Q: The target is the divalent-cation tolerance protein CutA from a Planctomycetales bacterium: MTEFIELTTTTASEQEARELAQLLVDQRLAACVHISGPIRSIYRWQGELCDAVEFHCSIKSLAAHAAQLMQLIRQAHSYDTPQIIVIPVTDCDPSYAQWWREQVAPDDSR

The starting nanobody, numbered sequentially along its chain, is: QVQLQESGGGLVQPGGSLRLSCAASGTTIRLHIMGWYRQAPGKERELVASILRKGLTLYAESVEGRFTISRDNVKNTLYLQMNSLKPEDTAMYYCRDLSSTSWGQGTQVTVSS

A model of the two together, with the target as the first chain:
């Protein structure tokens, strides 16, 4: 099992993406959230072809947090069925990994 | 513009209780993730409680079981019920709409014997 994950989701607006990113970083459940967009999403839903503008969130966290993150994002999200994908990170720069661990470690020093 | 007015702070003995209120205007609190932050002297602001759009509540480990966040969507008001207060809870407390970049003036909570 890898230590780090990238978890991705999409939101209907940049404001929603920023809101989620702020929550995750402040809860120490993400070291960083990259927000990109607008993106165009083309998919079929309930038999209809959909074409929507969305915003992509790339969430850097720990594999140990994956279940908690998925539940939290589902509850924070404006969609009833949000796209949530967990991608294992197989390697990363040692200095970046050290910083990453520090951002998502339990804050026992408070 | 989003405006948040915190109230309900004060001086309280260890083991006591306080209820903080946050009256909001310029935003509809049920549509956003809302939170309570605190900042003790010489410390960074920390998120201690949040309530998500669909009603799930989250707490920092240091306050779990003692603090309760809630909202009244009719009054557009956020609350923080603080029980079993400890000296470590002494801080300025701020309410926040996490979709906003602005902060209110906060309300001081002081726990001392």
């Amino acid at each position: 099992m890898t230590e780090f994950i990238e978890l991705t989701t999409t939101t209907a607006s940049e404001q929603e993406a920023r809101e989620l990113a702020q929550l995750l970083v402040d809860q120490r459940l993400a070291a960083c959230v990259h927000i990109s967009g607008p993106i165009r999403s083309i998919y079929r839903w309930q038999g209809e072809l959909c074409d929507a503008v969305e915003f992509h969130c790339s969430i850097k966290s720990l594999a140990a947090h994956a279940a908690q993150l998925m539940q939290l994002i589902r509850q924070a999200h404006s969609y009833d069925t949000p796209q949530i994908i967990v991608i294992p990170v197989t390697d990363c720069d040692p200095s970046y990994a050290q910083w990453w661990r520090e951002q998502v470690a339990p804050d026992d020093s408070r | 513009q989003v405006q948040l007015q915190e109230s309900g702070g004060g001086l309280v003995q260890p083991g006591g209780s306080l209820r903080l209120s946050c009256a909001a205007s310029g935003t509809t609190i049920r549509l956003h993730i809302m939170g309570w932050y605190r900042q003790a002297p010489g410390k960074e602001r920390e998120l201690v409680a949040s309530i998500l759009r669909k009603g799930l509540t989250l707490y920092a480990e240091s306050v779990e079981g003692r603090f309760t966040i809630s909202r009244d969507n009719v009054k557009n008001t956020l609350y923080l019920q603080m029980n079993s207060l400890k000296p470590e809870d002494t801080a300025m407390y701020y309410c926040r709409d996490l979709s906003s970049t602005s902060w209110g003036q906060g309300t001081q909570v002081t726990v001392s014997s």

A: The structures and binding effects that follow may be plausible, but all are computed and none is measured.

Q: What happens to a mutant with L31K in CDR1, plus R96L and S99N in CDR3?

A: Computed binding goes down. Binder position 31 has no lasting target contact either way. Leu96 only grazes the target's Gln22, where Arg96 rests against it. Asn99 hydrogen-bonds to target Gln15 through backbone but loses serine's packing there, and binder Ile33 stops packing against target Glu19. Looser packing may be the cost, though no single replacement can be blamed. The starting design remains the template, the best so far.

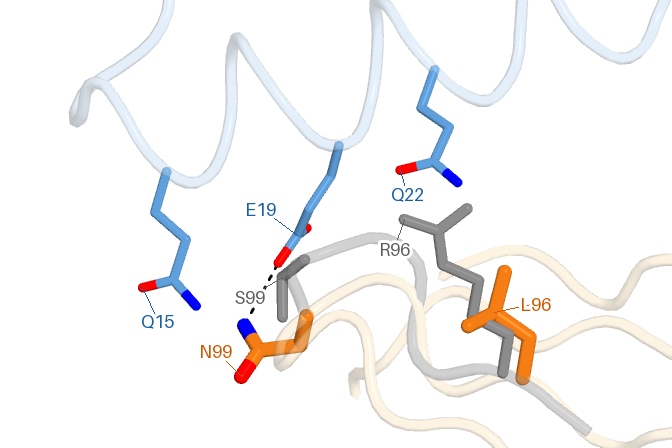
S99N and R96L near target Gln15, Glu19 and Gln22, with old side chains gray, new ones orange and target residues blue. The close-ups each come from a single predicted structure, whose polar contacts are dashed; the text counts only contacts that most of the models share.

Q: And L98H alone, in CDR3?

A: It lowers computed binding. Leu98 lies against the target's Gln22 and Leu23, whereas histidine keeps Leu23 but trades Gln22 for Glu19. The binder's framework residues Tyr37 and Leu47 also lose their packing on target Asp26, although its Arg53 gains a salt bridge to Glu16. The polar ring probably fits this partly hydrophobic spot less well than leucine.

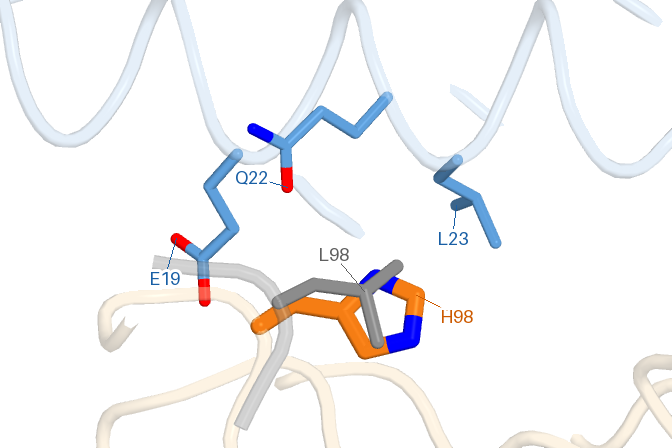
L98H beside target Glu19, Gln22 and Leu23.

Q: What about K54N and L58R in CDR2, with S99F?

A: Computed binding falls sharply, and no reliable pose emerges. In the template, Lys54 hydrogen-bonds to the target backbone at Arg74, His77 and Tyr79, which the shorter asparagine may not reach. Arg58 brings a charge where leucine meets target Leu72, and Phe99 lacks the hydroxyl that serine can offer target Gln15. Any of these could contribute.

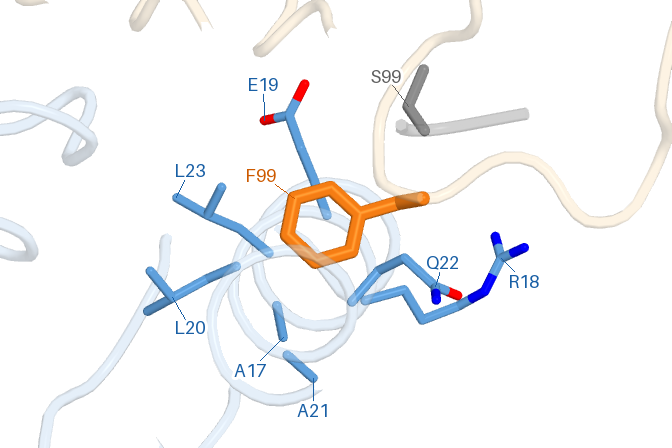
S99F overlaid on the template's pose, near target Arg18, Glu19 and Gln22.

Q: How does the mutant with L52P, R53A, L56K and L98V fare?

A: Computed binding goes far down, with no dependable placement of the nanobody. Alanine cannot reproduce Arg53's salt bridge to target Glu19. The other replacements remove leucines that cover the target's Gln22, Leu23, Leu72, Gln75 and Ala76, and proline may also distort CDR2.

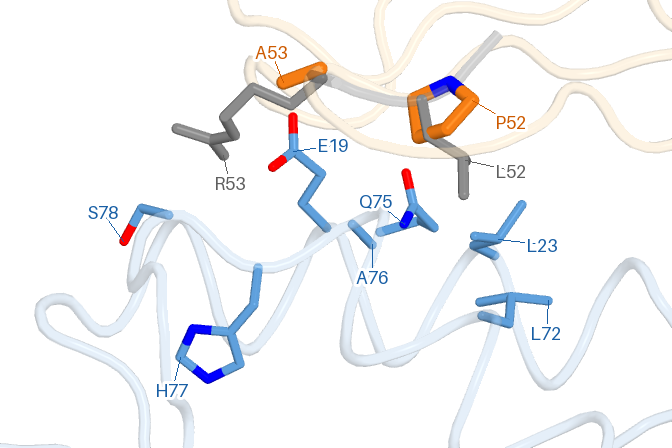
R53A and L52P overlaid on the template's pose, near target Glu19, Leu23, Gln75 and Ala76.

Q: Suppose the replacements are L31Y, I33R, R53S and L58I?

A: The drop in computed binding is large, and the pose is uncertain. The template's Ile33 nestles against target Glu19 and Leu23, a space that may not accommodate a long, charged arginine. Serine at binder position 53 also gives up the positive charge that pairs with Glu19.

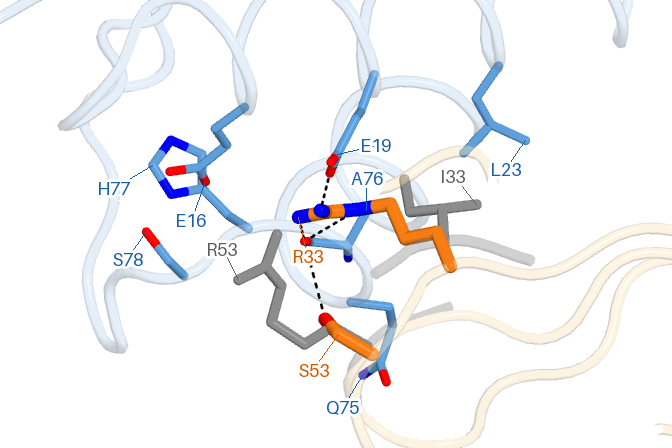
I33R and R53S with target Glu16, Glu19, Leu23 and Ser78.

Q: What do L31V, I33L, K54L and L58F do together?

A: They send computed binding steeply down, leaving no trustworthy pose. Leucine at binder position 54 has no amino group to donate hydrogen bonds to the target backbone. That is a plausible cause, but the altered shapes at 33 and 58, facing target Leu23 and Leu72, may matter too.

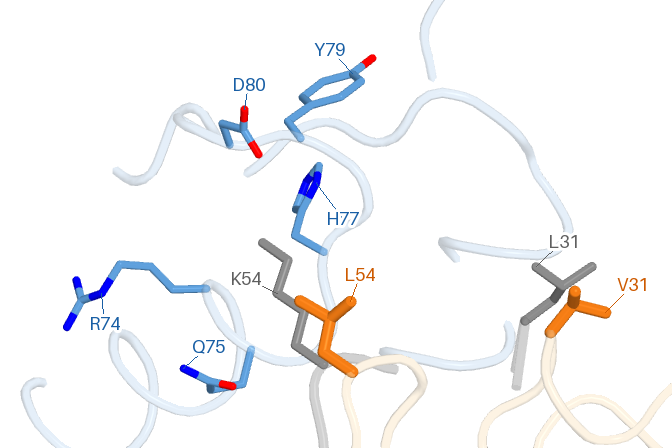
K54L and L31V with target Arg74, Gln75, His77 and Tyr79.

Q: What if L52V in CDR2 accompanies R96L and S99N?

A: Computed binding goes up, and this mutant becomes the template. The smaller Val52 keeps the target's Gln75 and Ala76 while letting go of Leu23 and Leu72. Other binder residues gain packing: Arg53 on Ala76, Leu56 on Leu72 and Leu98 on Glu19. Binder Asp97 also no longer sits near the like-charged Glu19.

Leu96 and Asn99 behave as in the first mutant, which lost ground. Valine may therefore help CDR2 settle, but that mutant also carried L31K, so the comparison does not isolate it.

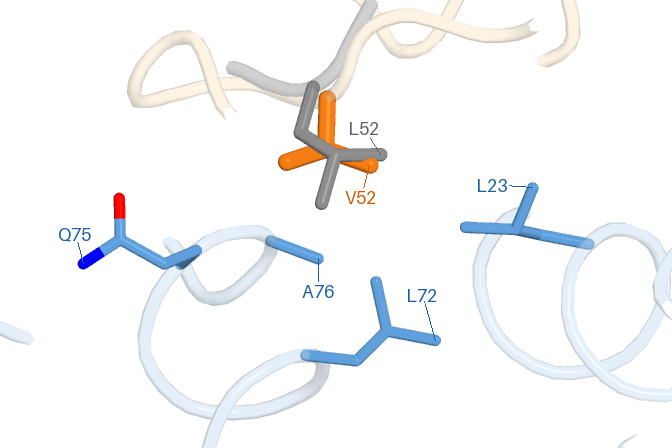
L52V among target Leu23, Leu72, Gln75 and Ala76.

Q: On that template, what comes of S50K, L56D, L58V and L98W?

A: Computed binding goes down heavily, and the complex cannot be modelled with confidence. The template's Ser50 hydrogen-bonds to target Gln27, and lysine is much longer. Asp56 puts a charge where leucine covers target Leu72, Val58 has less reach, and Trp98 may crowd the target helix bearing Glu19 and Leu23.

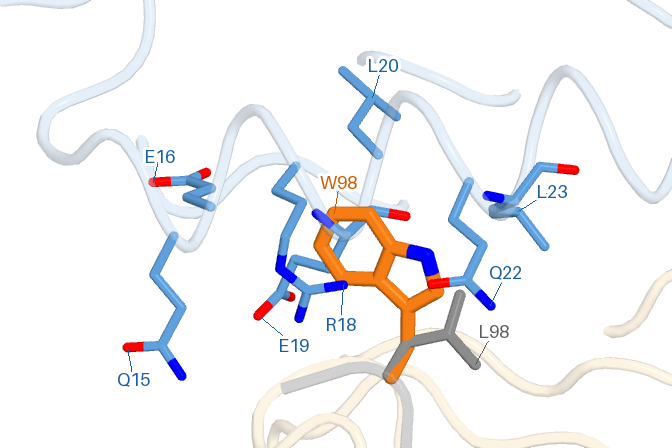
L98W overlaid on the template's pose, near target Glu19, Gln22 and Leu23.

Q: And I33Y, V52F, K54H and L58N?

A: This combination cuts computed binding severely, with no convincing pose. Aromatic rings replace compact binder side chains against the target's Leu23, Gln75 and Ala76, where room may be short. The mutant also loses Lys54's amino group and the hydrophobic contact of Leu58 with target Leu72.

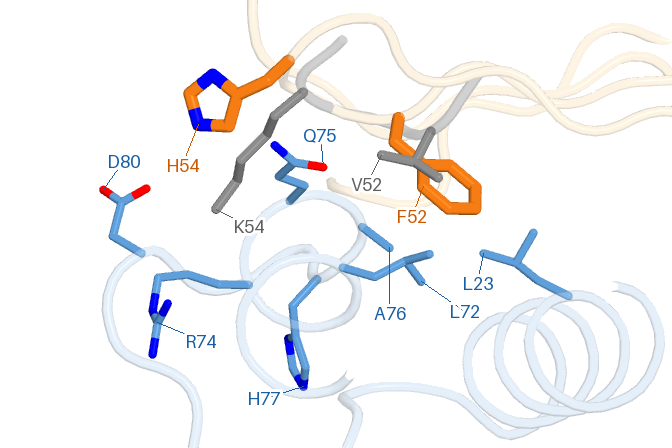
K54H and V52F near target Arg74, Gln75, Ala76 and His77.

Q: What is the effect of R53K, K54S, L56G and L98G?

A: Computed binding plunges, and the binder finds no clear position. Lys53 retains a charge but may not match arginine, which both pairs with target Glu19 and hydrogen-bonds to the backbone of Ala76. Ser54 is far shorter than lysine, and the glycines strip away side chains that cover target Leu72 and Leu23.

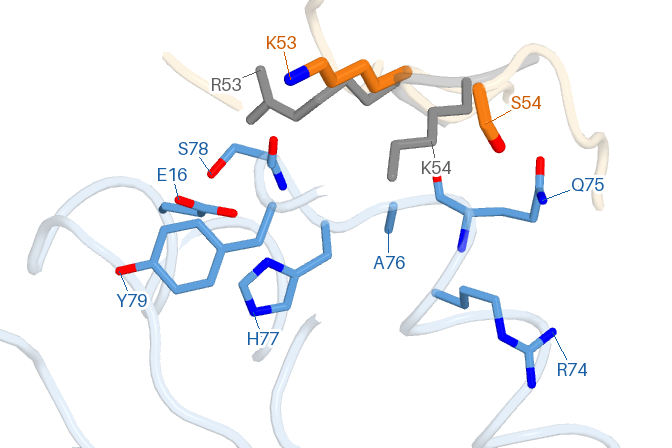
K54S and R53K overlaid on the template's pose, near target Arg74, Ala76, His77 and Tyr79.

Q: What about I29L alone, in CDR1?

A: Computed binding stays about level. Neither side chain makes a persistent contact with the target, and their chemistry is similar. The template keeps Ile29.

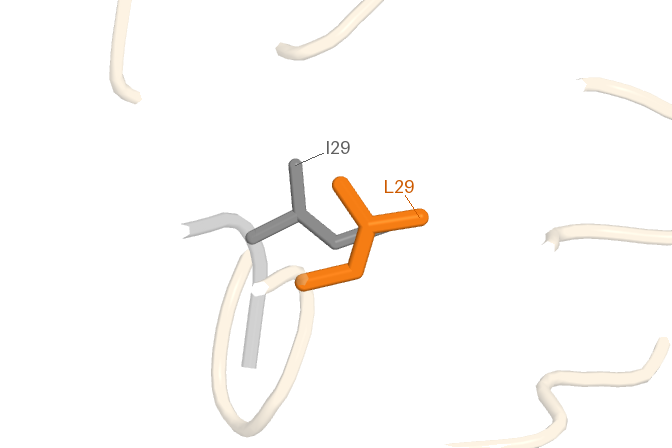
I29L, with no target residue close enough to be drawn.

Q: How about I33P, L58S, L96K and L98T?

A: Computed binding declines steeply, and no pose is credible. Small polar residues replace the binder's Leu58 and Leu98, probably weakening its cover of target Leu72 and Leu23. Proline also removes the backbone NH at binder position 33 and could reshape CDR1. The part played by Lys96 is unclear.

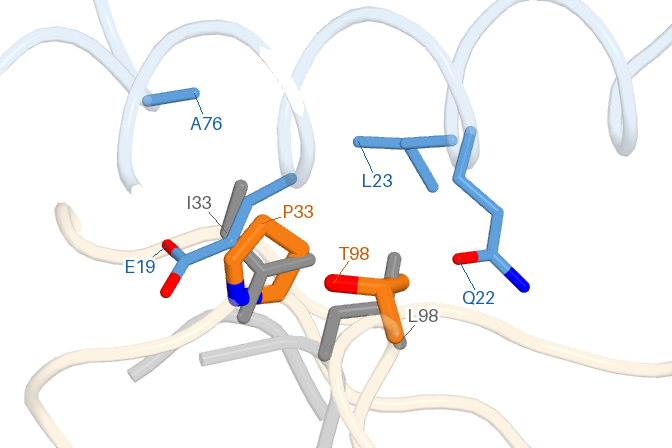
L98T and I33P near target Glu19, Gln22 and Leu23.

Q: What does T101E do by itself in CDR3?

A: It leaves computed binding essentially unchanged. Thr101 only brushes the target's Arg18, while glutamate forms a salt bridge with it, and binder Asn99 gains a hydrogen bond to target Glu19. The cost of pulling charged groups away from water may cancel the benefit. The template keeps threonine.

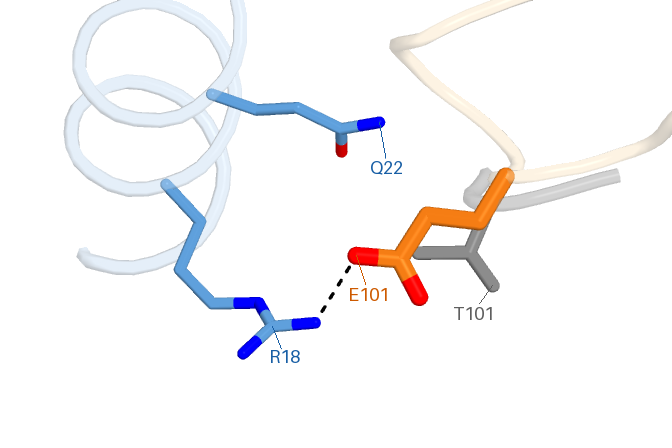
T101E beside target Arg18 and Gln22.

Q: And a mutant carrying I33Y, R53N, K54Y and N99Q?

A: Computed binding is far lower, and the arrangement of the complex is unresolved. Both positive charges at binder positions 53 and 54 disappear, presumably taking with them the salt bridge to target Glu19 and the side-chain bonds to the target backbone. Tyr33 may also crowd target Leu23.

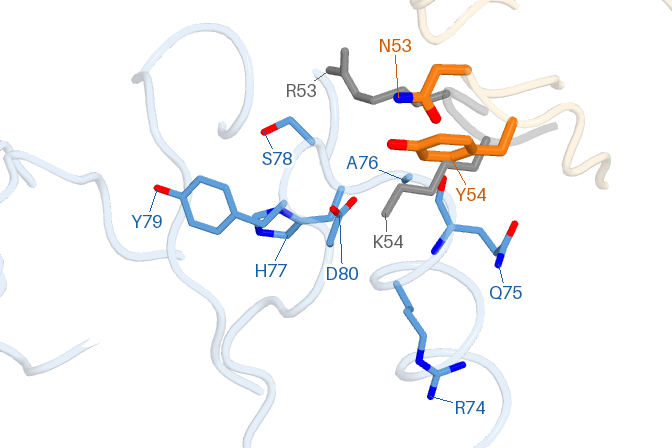
K54Y and R53N overlaid on the template's pose, near target Arg74, Ala76, His77 and Tyr79.

Q: What happens with only K54H?

A: Computed binding goes down drastically, and this replacement alone is enough to leave the pose in doubt. Lys54 reaches the target backbone at Arg74, His77 and Tyr79, where a helix ends. Exposed carbonyls at a helix end suit a flexible, positive amino group, and the shorter, mostly neutral histidine probably cannot serve them. This fits the poor results of every mutant lacking Lys54, though the others carry additional changes.

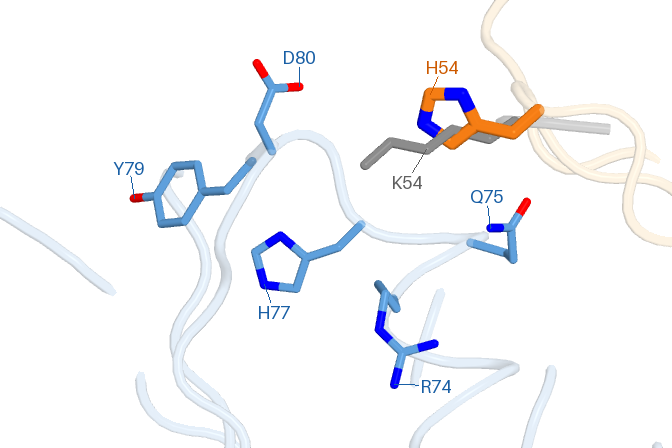
K54H overlaid on the template's pose, near target Arg74, Gln75, His77 and Tyr79.

Q: What about M34F in CDR1?

A: Computed binding rises, so Phe34 joins the template. Neither methionine nor phenylalanine steadily touches the target. However, neighbouring Ile33 gains a backbone hydrogen bond to target Glu19, and binder Arg53 adds a salt bridge to Glu16. These gains come despite Asn99 losing its bond to target Gln15 and Asp97 again lying near Glu19. The ring may act indirectly, adjusting how the nanobody's core supports its loops.

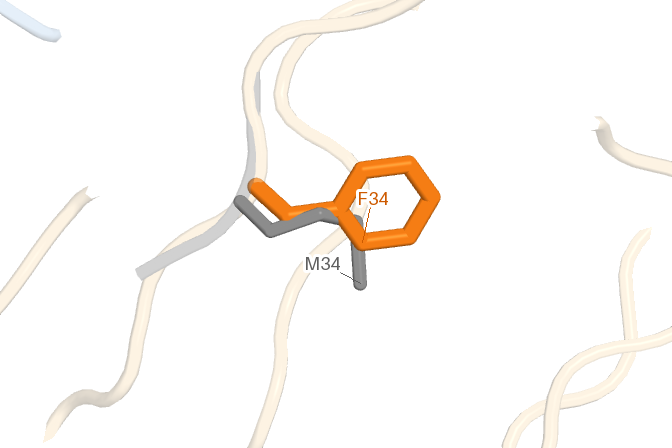
M34F, with no target residue near enough to be drawn.

Q: How do R30S, L31K, L96R and T101E fare together?

A: Up goes computed binding, and all four replacements enter the template. Binder positions 30 and 31 have no stable target contact before or after. The restored Arg96 hydrogen-bonds to target Gln22, which leucine hardly reaches. Glu101 forms a salt bridge with target Arg18 and both hydrogen-bonds to and rests against Gln22, while binder Asn99 recovers its backbone bond to Gln15.

T101E alone makes no clear difference on the earlier template, so this polar network may need several partners, and no one replacement can take the credit.

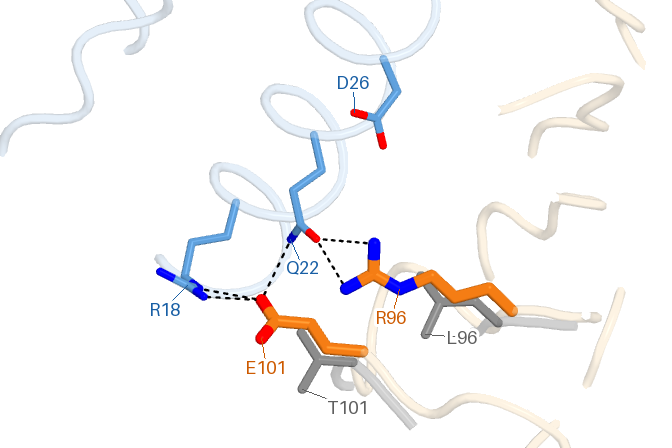
T101E and L96R near target Arg18, Gln22 and Asp26.

Q: What follows from L56I, L58I, Y59F and L98A?

A: A large fall in computed binding, without a reliable pose. The template's Leu56 and Leu58 both meet target Leu72, and isoleucine's different branching may spoil that fit. Ala98 offers much less surface to target Gln22 and Leu23. Binder Tyr59 bonds to target Gln27 through backbone, which phenylalanine could preserve. The template stands.

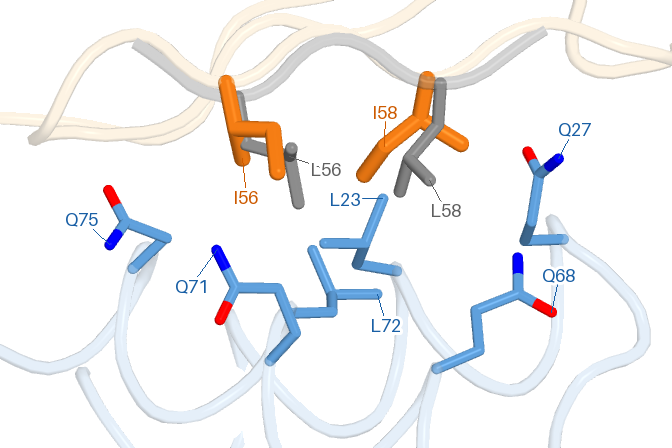
L58I and L56I near target Leu23, Gln27, Leu72 and Gln75.

Q: Which design is best overall?

A: The one carrying R30S, L31K, M34F, L52V, S99N and T101E, with Arg96 as at the start. Its computed binding is far above the starting design's, and its interface is confidently modelled: QVQLQESGGGLVQPGGSLRLSCAASGTTISKHIFGWYRQAPGKERELVASIVRKGLTLYAESVEGRFTISRDNVKNTLYLQMNSLKPEDTAMYYCRDLNSESWGQGTQVTVSS

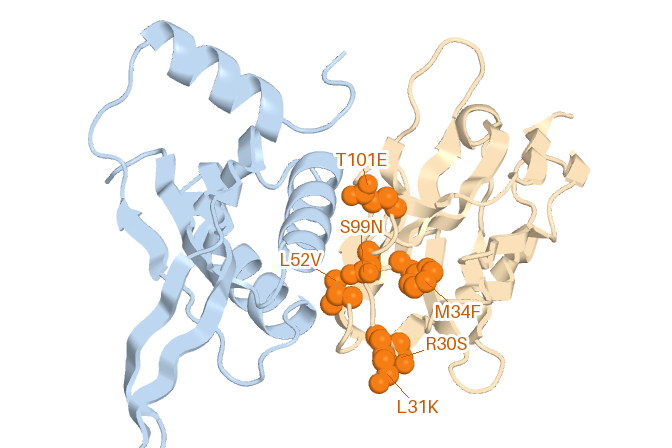
The whole final complex, with the target pale blue, the binder pale orange and side chains that differ from the start as orange spheres.

Q: What does this target want from a binder?

A: The predictions favor lysine at binder position 54, bonding to the target backbone around Arg74 to Tyr79, and arginine at 53, pairing with Glu16 and Glu19. They favor aliphatic side chains at Ile33, Val52, Leu56, Leu58 and Leu98 to cover the target's Leu23, Leu72, Gln75 and Ala76. Binder Tyr37 and Leu47 hold target Asp26 and Gln27, while polar Arg96, Asn99 and Glu101 engage Gln15, Arg18 and Gln22. Phe34 appears to help from behind the interface.

The clearest things to avoid are histidine at 54 or 98. Removing Arg53, or putting charges, prolines, large rings or very small residues at the aliphatic positions, also accompanies large drops in computed binding, though only in combinations that leave each replacement's share uncertain.